# A helical minibinder against the molybdopterin synthase catalytic subunit

The binder covered a patch of the bacterial molybdopterin synthase catalytic subunit where strands, loops and helices met. Two exposed tryptophans lay toward one end, a tyrosine and a methionine near the middle, and an arginine at the other end.

Target sequence: MKSVLPSTPIVTLKPKIEDSFAITFAPLSLEEIHALADDSANGAVVVMSGMVRNQTDGKPVVSLEYQAYEPMALRVFYQIAADIRSAWPAVNRVVIHHRIGRLQVGQISVLVAIGCPHRSEAFAACRYAIDTLKHNAPIWKKEHWQDGSSTWVSIGACEQSGQNC

Starting sequence of the 77-residue binder: QKKKVFKFLIKVLKEIIEFIKNNKDFDEVLRYVYDKFDIIWNKIEEDVDEEDEEEGFELLLKVHQIVQKFIEKKQQQ

The predicted pose of the binder on its target:
Amino acid sequence: MKSVLPSTPIVTLKPKIEDSFAITFAPLSLEEIHALADDSANGAVVVMSGMVRNQTDGKPVVSLEYQAYEPMALRVFYQIAADIRSAWPAVNRVVIHHRIGRLQVGQISVLVAIGCPHRSEAFAACRYAIDTLKHNAPIWKKEHWQDGSSTWVSIGACEQSGQNC
Amino acid sequence: QKKKVFKFLIKVLKEIIEFIKNNKDFDEVLRYVYDKFDIIWNKIEEDVDEEDEEEGFELLLKVHQIVQKFIEKKQQQ
């Protein structure tokens, strides 16, 4: 996905209209993601932060491990941005970064940021992006339980008490 | 061309489903699935014209969705 990710020096002052997509082992930064989505034409930046929770269905979670099929995941992110602009043409920036590897409770697994002139479209696009990536992207999480056992699930799996959605 | 890629995708999908049916180690299942996705991805890039590549990748996305649902159903048994 490197060919579609903007490579912007920290010191550049030019307006940015390019999207940013990443699958990374590195910790995700709210400040960095907001900056990537920002543009002088935006009246709103909406950010959704996916966090590692301390439990699933009442069972204590120690950590999560994420794996992704990166080429396809990045393609899905790119397609999400295209769909967003088809539905909400005013959206200036779409930023989707997903962390992979082992994450502790409280760490950020995914950040979605939408930069847009107006907040209504930014909220709608952000909701679309997170929902769609969870259903379409080939990203899987392994839940490590306090009792030492572990379970793999897709990131779009039903989050209710172990039942199919 | 697209039709050859589609038949190839169906063949690989059947191989993936059969592997999932016969294996309970999900770490091995994921590795197998990713290896097969690599094969499909390379086939699309090598054999499909640039104008049809997007359709090829959309077919792969559908393959992923089918595999995902099958795995989820098996884990809920």

The binder's second helix lay against target W152, W140, Y69 and P71, while its third ran from target R75 past M72 and N136 to S154. All structures and effects described here were computed, not measured. Each variant was compared with the reference, the best design up to that point.

## 1. Q68M

Incorporating Q68M was predicted to reduce affinity. Binder Q68, on the third helix, rested against target W140 and S154, and methionine touched the same pair. The contacts therefore did not explain the loss, although a polar amide may have suited the neighborhood of a serine better than a thioether did.

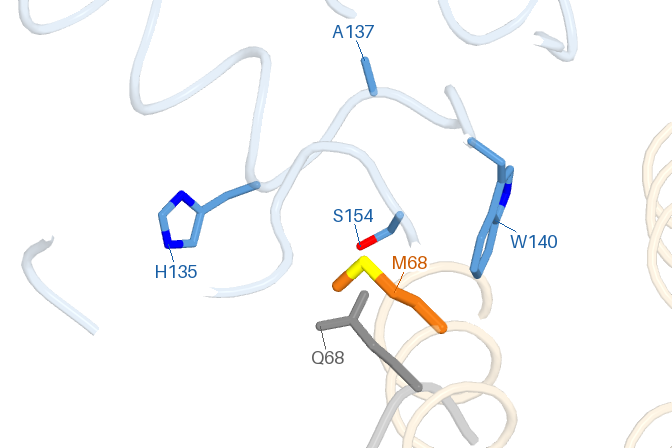
Binder Q68M near target W140 and S154, with the old side chain gray, the new one orange and target residues blue. Each close-up shows one of several predicted models, with close polar atoms joined by dashes; a bond that most other predictions lack is treated as absent in the text.

## 2. W41F

Versus the reference, the W41F variant was probably about as good a binder. On the second helix, tryptophan had covered target P71 and M72, whereas phenylalanine met Y69 and P71. A smaller aromatic ring apparently served equally well on this nonpolar surface. The replacement was not kept.

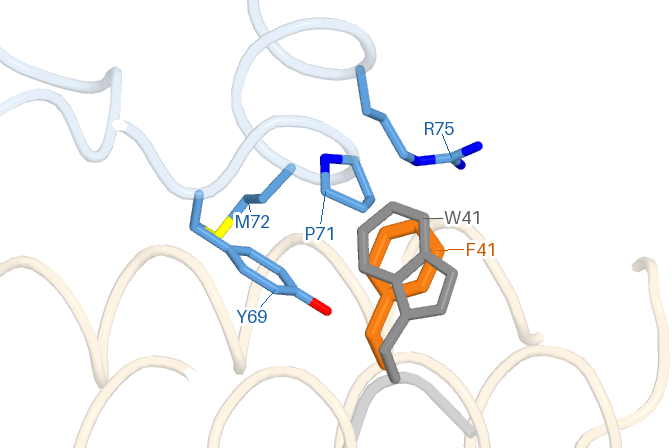
Binder W41F beside target Y69, P71 and M72.

## 3. F37I, W41K and Q68I

With F37I, W41K and Q68I together, predicted binding suffered greatly. Binder F37 had lain against target Y69 and M72, W41 against P71 and M72, and Q68 against W140 and S154. The variant could not be placed reliably on the target, so its new contacts were unknown. Removing two aromatic rings from neighboring helical turns was a plausible cause, but no single replacement could be blamed.

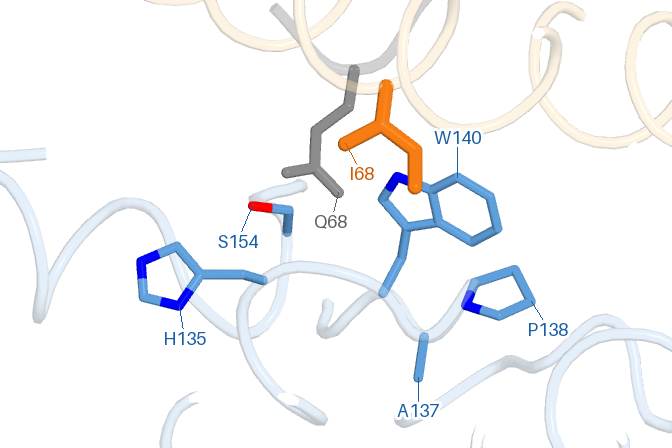
Binder Q68I with target H135, P138, W140 and S154.

## 4. Y34I

Incorporating Y34I was predicted to boost affinity greatly. Tyrosine, on the second helix, had touched target A68, Y69 and W140, while isoleucine touched only W140. Nearby, binder L30 gained contact with target Q67, F37 with P138, and W41 with Y69. Binder D38 lost a backbone hydrogen bond to target Y69, and binder Q68 and I71 left S154 and W140, respectively.

The bulky tyrosine may have kept its neighbors from settling onto the target, a constraint that a compact hydrophobic side chain would relieve. This variant became the reference.

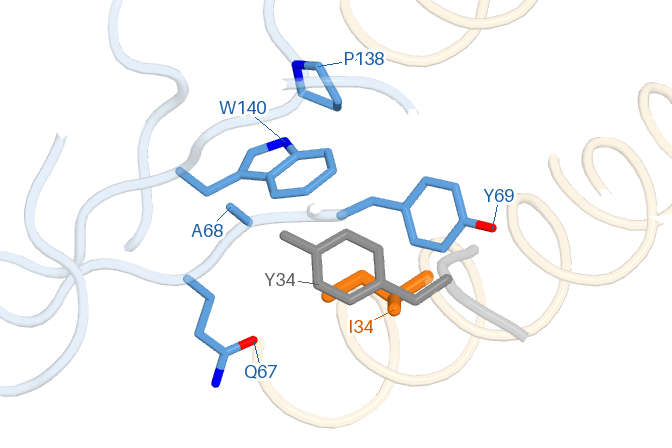
Binder Y34I among target A68, Y69 and W140.

## 5. L30I

Versus the new reference, the L30I variant was probably an equally good binder. Isoleucine gave up leucine's contact with target Q67 but stayed against W140 and W152. Either aliphatic shape seemed adequate for covering the two indole rings, and leucine was retained.

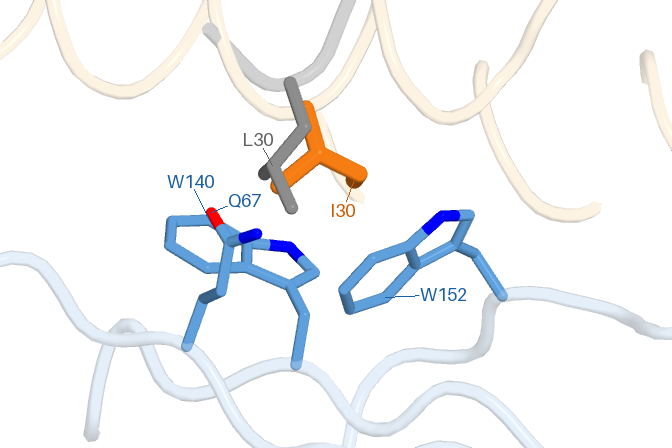
Binder L30I beside target Q67, W140 and W152.

## 6. L30I, F70E and Q75E

When L30I was combined with F70E and Q75E, predicted binding was essentially unaffected. This time binder I30 kept target Q67 and W140 but lost W152. Binder position 70 made no lasting target contact as either residue. Binder Q75 had hydrogen-bonded to the backbone of target W152, which glutamate only grazed, suggesting that this bond contributed little. The reference stood.

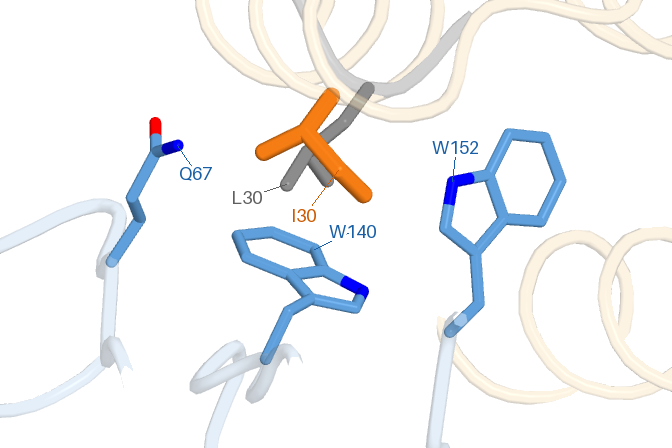
Binder L30I, in the combined variant, near target Q67, W140 and W152.

## 7. W41F, E53N and H64N

Incorporating W41F, E53N and H64N was predicted to boost affinity. Binder F41 touched target Y69, P71, M72 and R75, as tryptophan had in the reference. On the third helix, N53 formed a hydrogen bond to target R75, where glutamate had made no stable contact. Binder N64 kept histidine's contact with target M72 and its bond to the N136 backbone, but released A137 and P138.

Elsewhere, binder E45 formed a salt bridge with target R75, I34 reached Y69, and F57 gained M72 while losing Q79. Better pairing of the arginine's guanidinium group may have helped. W41F alone had been neutral earlier, but neither asparagine was tested separately, so the gain belonged to the set. All three were carried into the new reference.

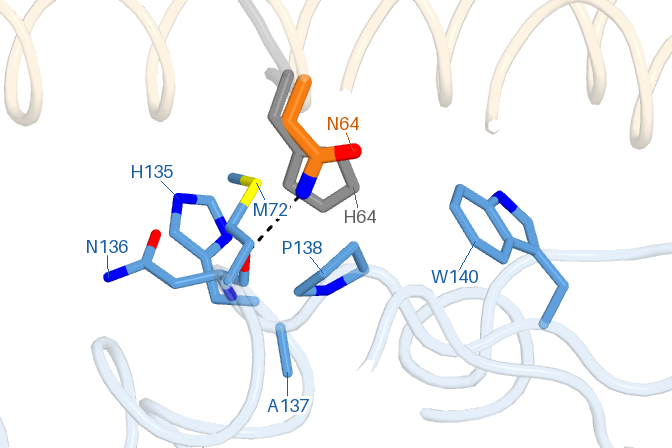
Binder H64N near target M72, N136, A137 and P138.

## 8. D27E, F37Y and E72D

Versus that reference, the variant with D27E, F37Y and E72D probably bound about equally well. Binder E27 preserved the salt bridge with target K142 and the hydrogen bond to W152. Y37 covered the same target residues as phenylalanine: Y69, M72, P138 and W140. Binder D72 still bonded to target S154 and also reached its backbone. Each replacement conserved a charge or a ring, which likely explained the tolerance. None was adopted.

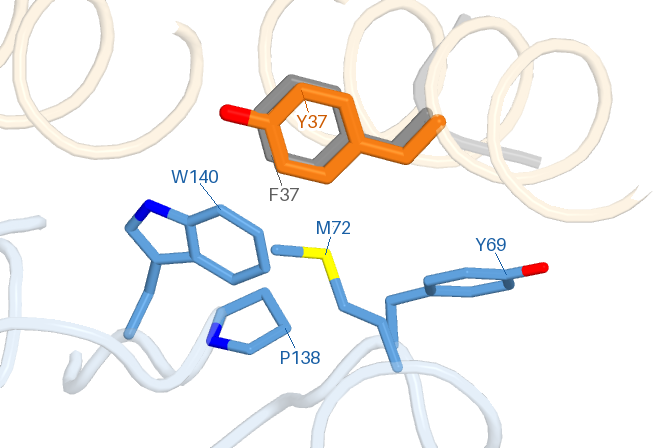
Binder F37Y against target Y69, M72, P138 and W140.

## 9. F41K, N53Q and Q75A

With F41K, N53Q and Q75A, predicted binding suffered severely. Binder K41 touched target I10 and P71, abandoning the ring's contacts with Y69, M72 and R75. Binder Q53 lost the hydrogen bond to target R75, and A75 lost the one to the W152 backbone. The salt bridge from binder E45 also disappeared. A lysine near target R75 could have been repulsive as well as a poor substitute for an aromatic face, though its effect was not isolated.

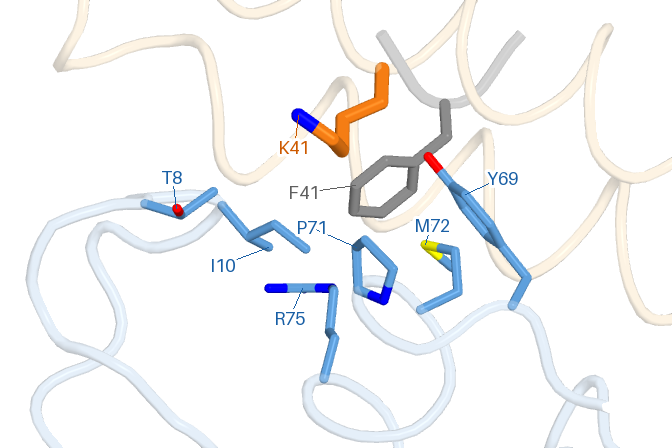
Binder F41K with target I10, Y69, P71, M72 and R75.

## 10. I34S, I44W and N53H

Incorporating I34S, I44W and N53H was predicted to reduce affinity sharply. Binder S34 only brushed target Y69 and W140, against which isoleucine had packed. Binder I44 had been marginally near target R75, and tryptophan found no lasting partner. Binder H53 scarcely reached that arginine and lost the hydrogen bond. Serine was probably too small and polar for its aromatic surroundings, but the change at position 53 could also have been responsible.

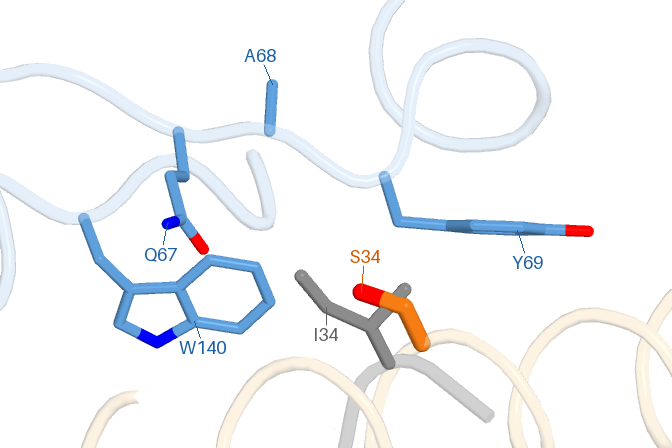
Binder I34S beside target Y69 and W140.

## 11. E54K

Versus the reference, the E54K variant was probably neither stronger nor weaker as a binder. Both side chains, on the third helix, made only glancing contact with target R75. Charge evidently mattered little at this distance, and glutamate stayed.

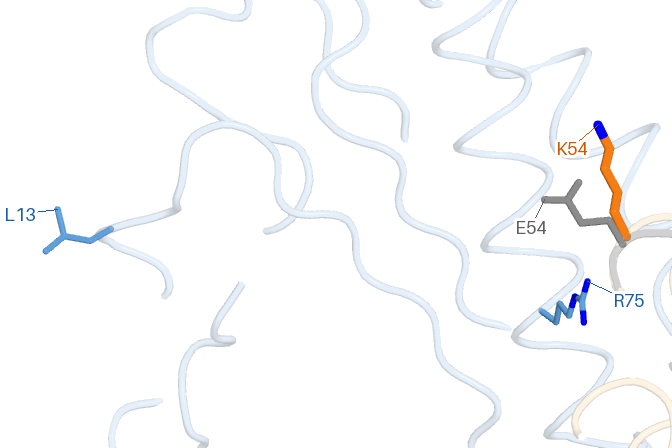
Binder E54K near target L13 and R75.

## 12. L30I, F41Y and N53K

With L30I, F41Y and N53K, predicted binding fell steeply. Binder I30 and Y41 kept their predecessors' partners, but K53 lost the hydrogen bond to target R75. That arginine exchanged its salt bridge with binder E45 for one with E54, while binder I34 left target Y69 and F57 left M72.

Since L30I had been tolerated earlier, suspicion fell on the positive charge at position 53 or the added hydroxyl at 41. All three variants that replaced N53 had fared much worse in the predictions and lost the contact between binder F57 and target M72, but each carried other changes.

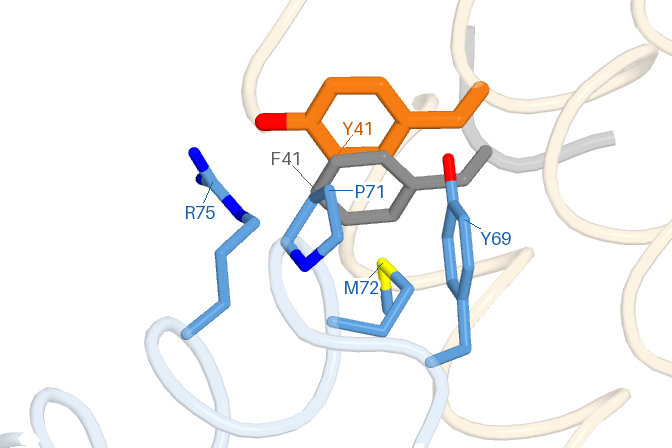
Binder F41Y against target Y69, P71, M72 and R75.

## 13. E72D

Incorporating E72D alone was not expected to alter affinity appreciably. The shorter acid on the third helix kept the hydrogen bond to target S154 and added one to its backbone. The extra bond brought no evident benefit, perhaps because water competed for these groups. It was not carried forward.

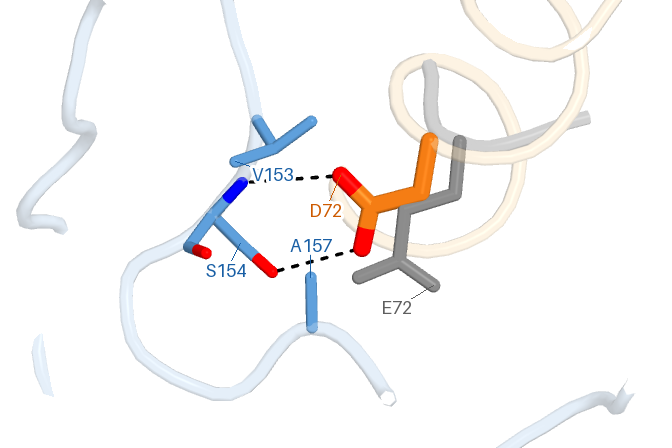
Binder E72D beside target V153, S154 and A157.

## 14. Q76K

Versus the reference, the Q76K variant was probably a comparable binder. Neither residue engaged the target from this position near the binder's C terminus. Binder E72 lost its hydrogen bond to target S154 without apparent cost, and the reference remained.

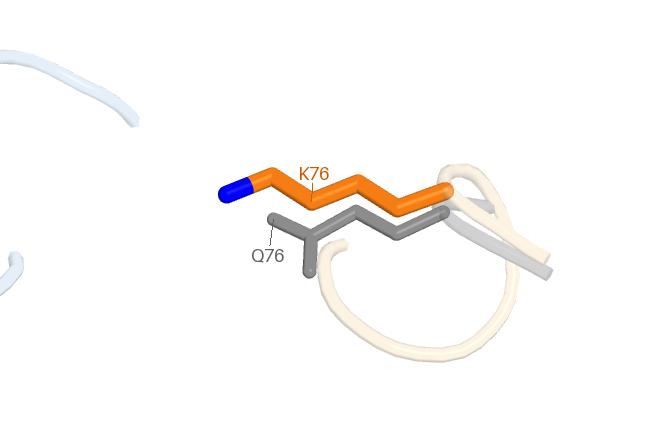
Binder Q76K, with no target residue close enough to be drawn.

## 15. Q75A

With Q75A alone, predicted binding was largely unaffected. Binder Q75 had touched target T151 and W152 and bonded to the latter's backbone. Alanine only skimmed them, while binder F26 gained contact with T151. The glutamine thus seemed dispensable, which pointed to F41K or N53Q as the source of the loss in variant 9. Alanine was not retained.

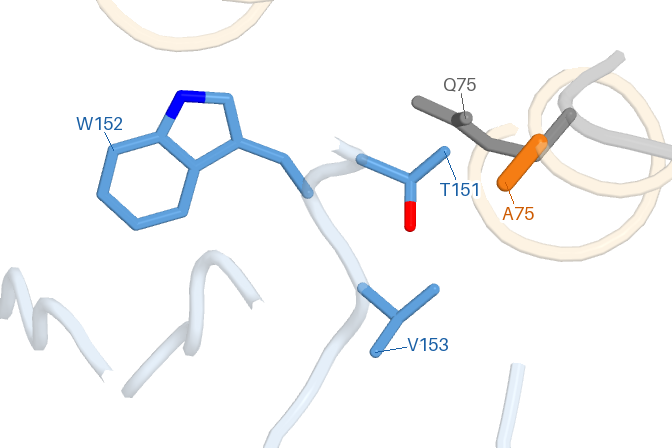
Binder Q75A near target T151, W152 and V153.

## What the target favored

The best design was variant 7, which carried Y34I, W41F, E53N and H64N. It had a confidently modelled interface and was predicted to bind far better than the starting design.

Final sequence: QKKKVFKFLIKVLKEIIEFIKNNKDFDEVLRYVIDKFDIIFNKIEEDVDEEDNEEGFELLLKVNQIVQKFIEKKQQQ

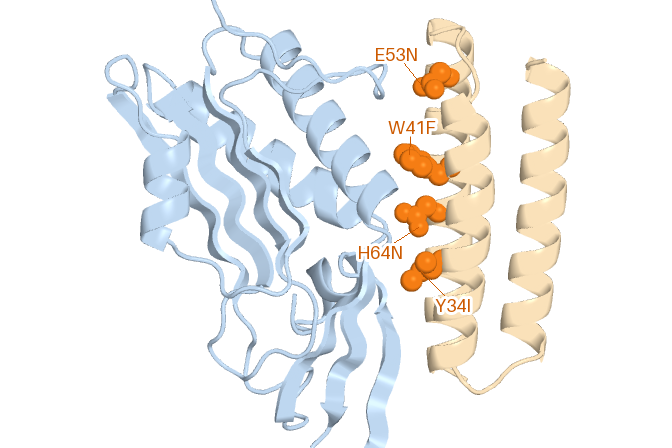
The final complex, with the target pale blue, the binder pale orange and the side chains that differ from the start as orange spheres.

The predictions favored a nonpolar strip along the binder's second helix: leucine or isoleucine at 30 against target W140 and W152, a compact hydrophobe at 34 against Y69 and W140, and aromatic rings at 37 and 41 over Y69 and M72. Isoleucine in place of tyrosine at 34 was the clearest single gain.

Around this strip, the favored design paired an acid at binder 27 with target K142, binder E45 and N53 with target R75, and binder N64 with the backbone of target N136. Glutamine was preferred to methionine at binder 68, while binder positions 54, 72, 75 and 76 tolerated the changes tried.

On evidence from combined replacements only, the predictions argued against serine at binder 34, stripping the rings from 37 and 41, replacing N53, and placing lysine at 41 or 53 beside target R75.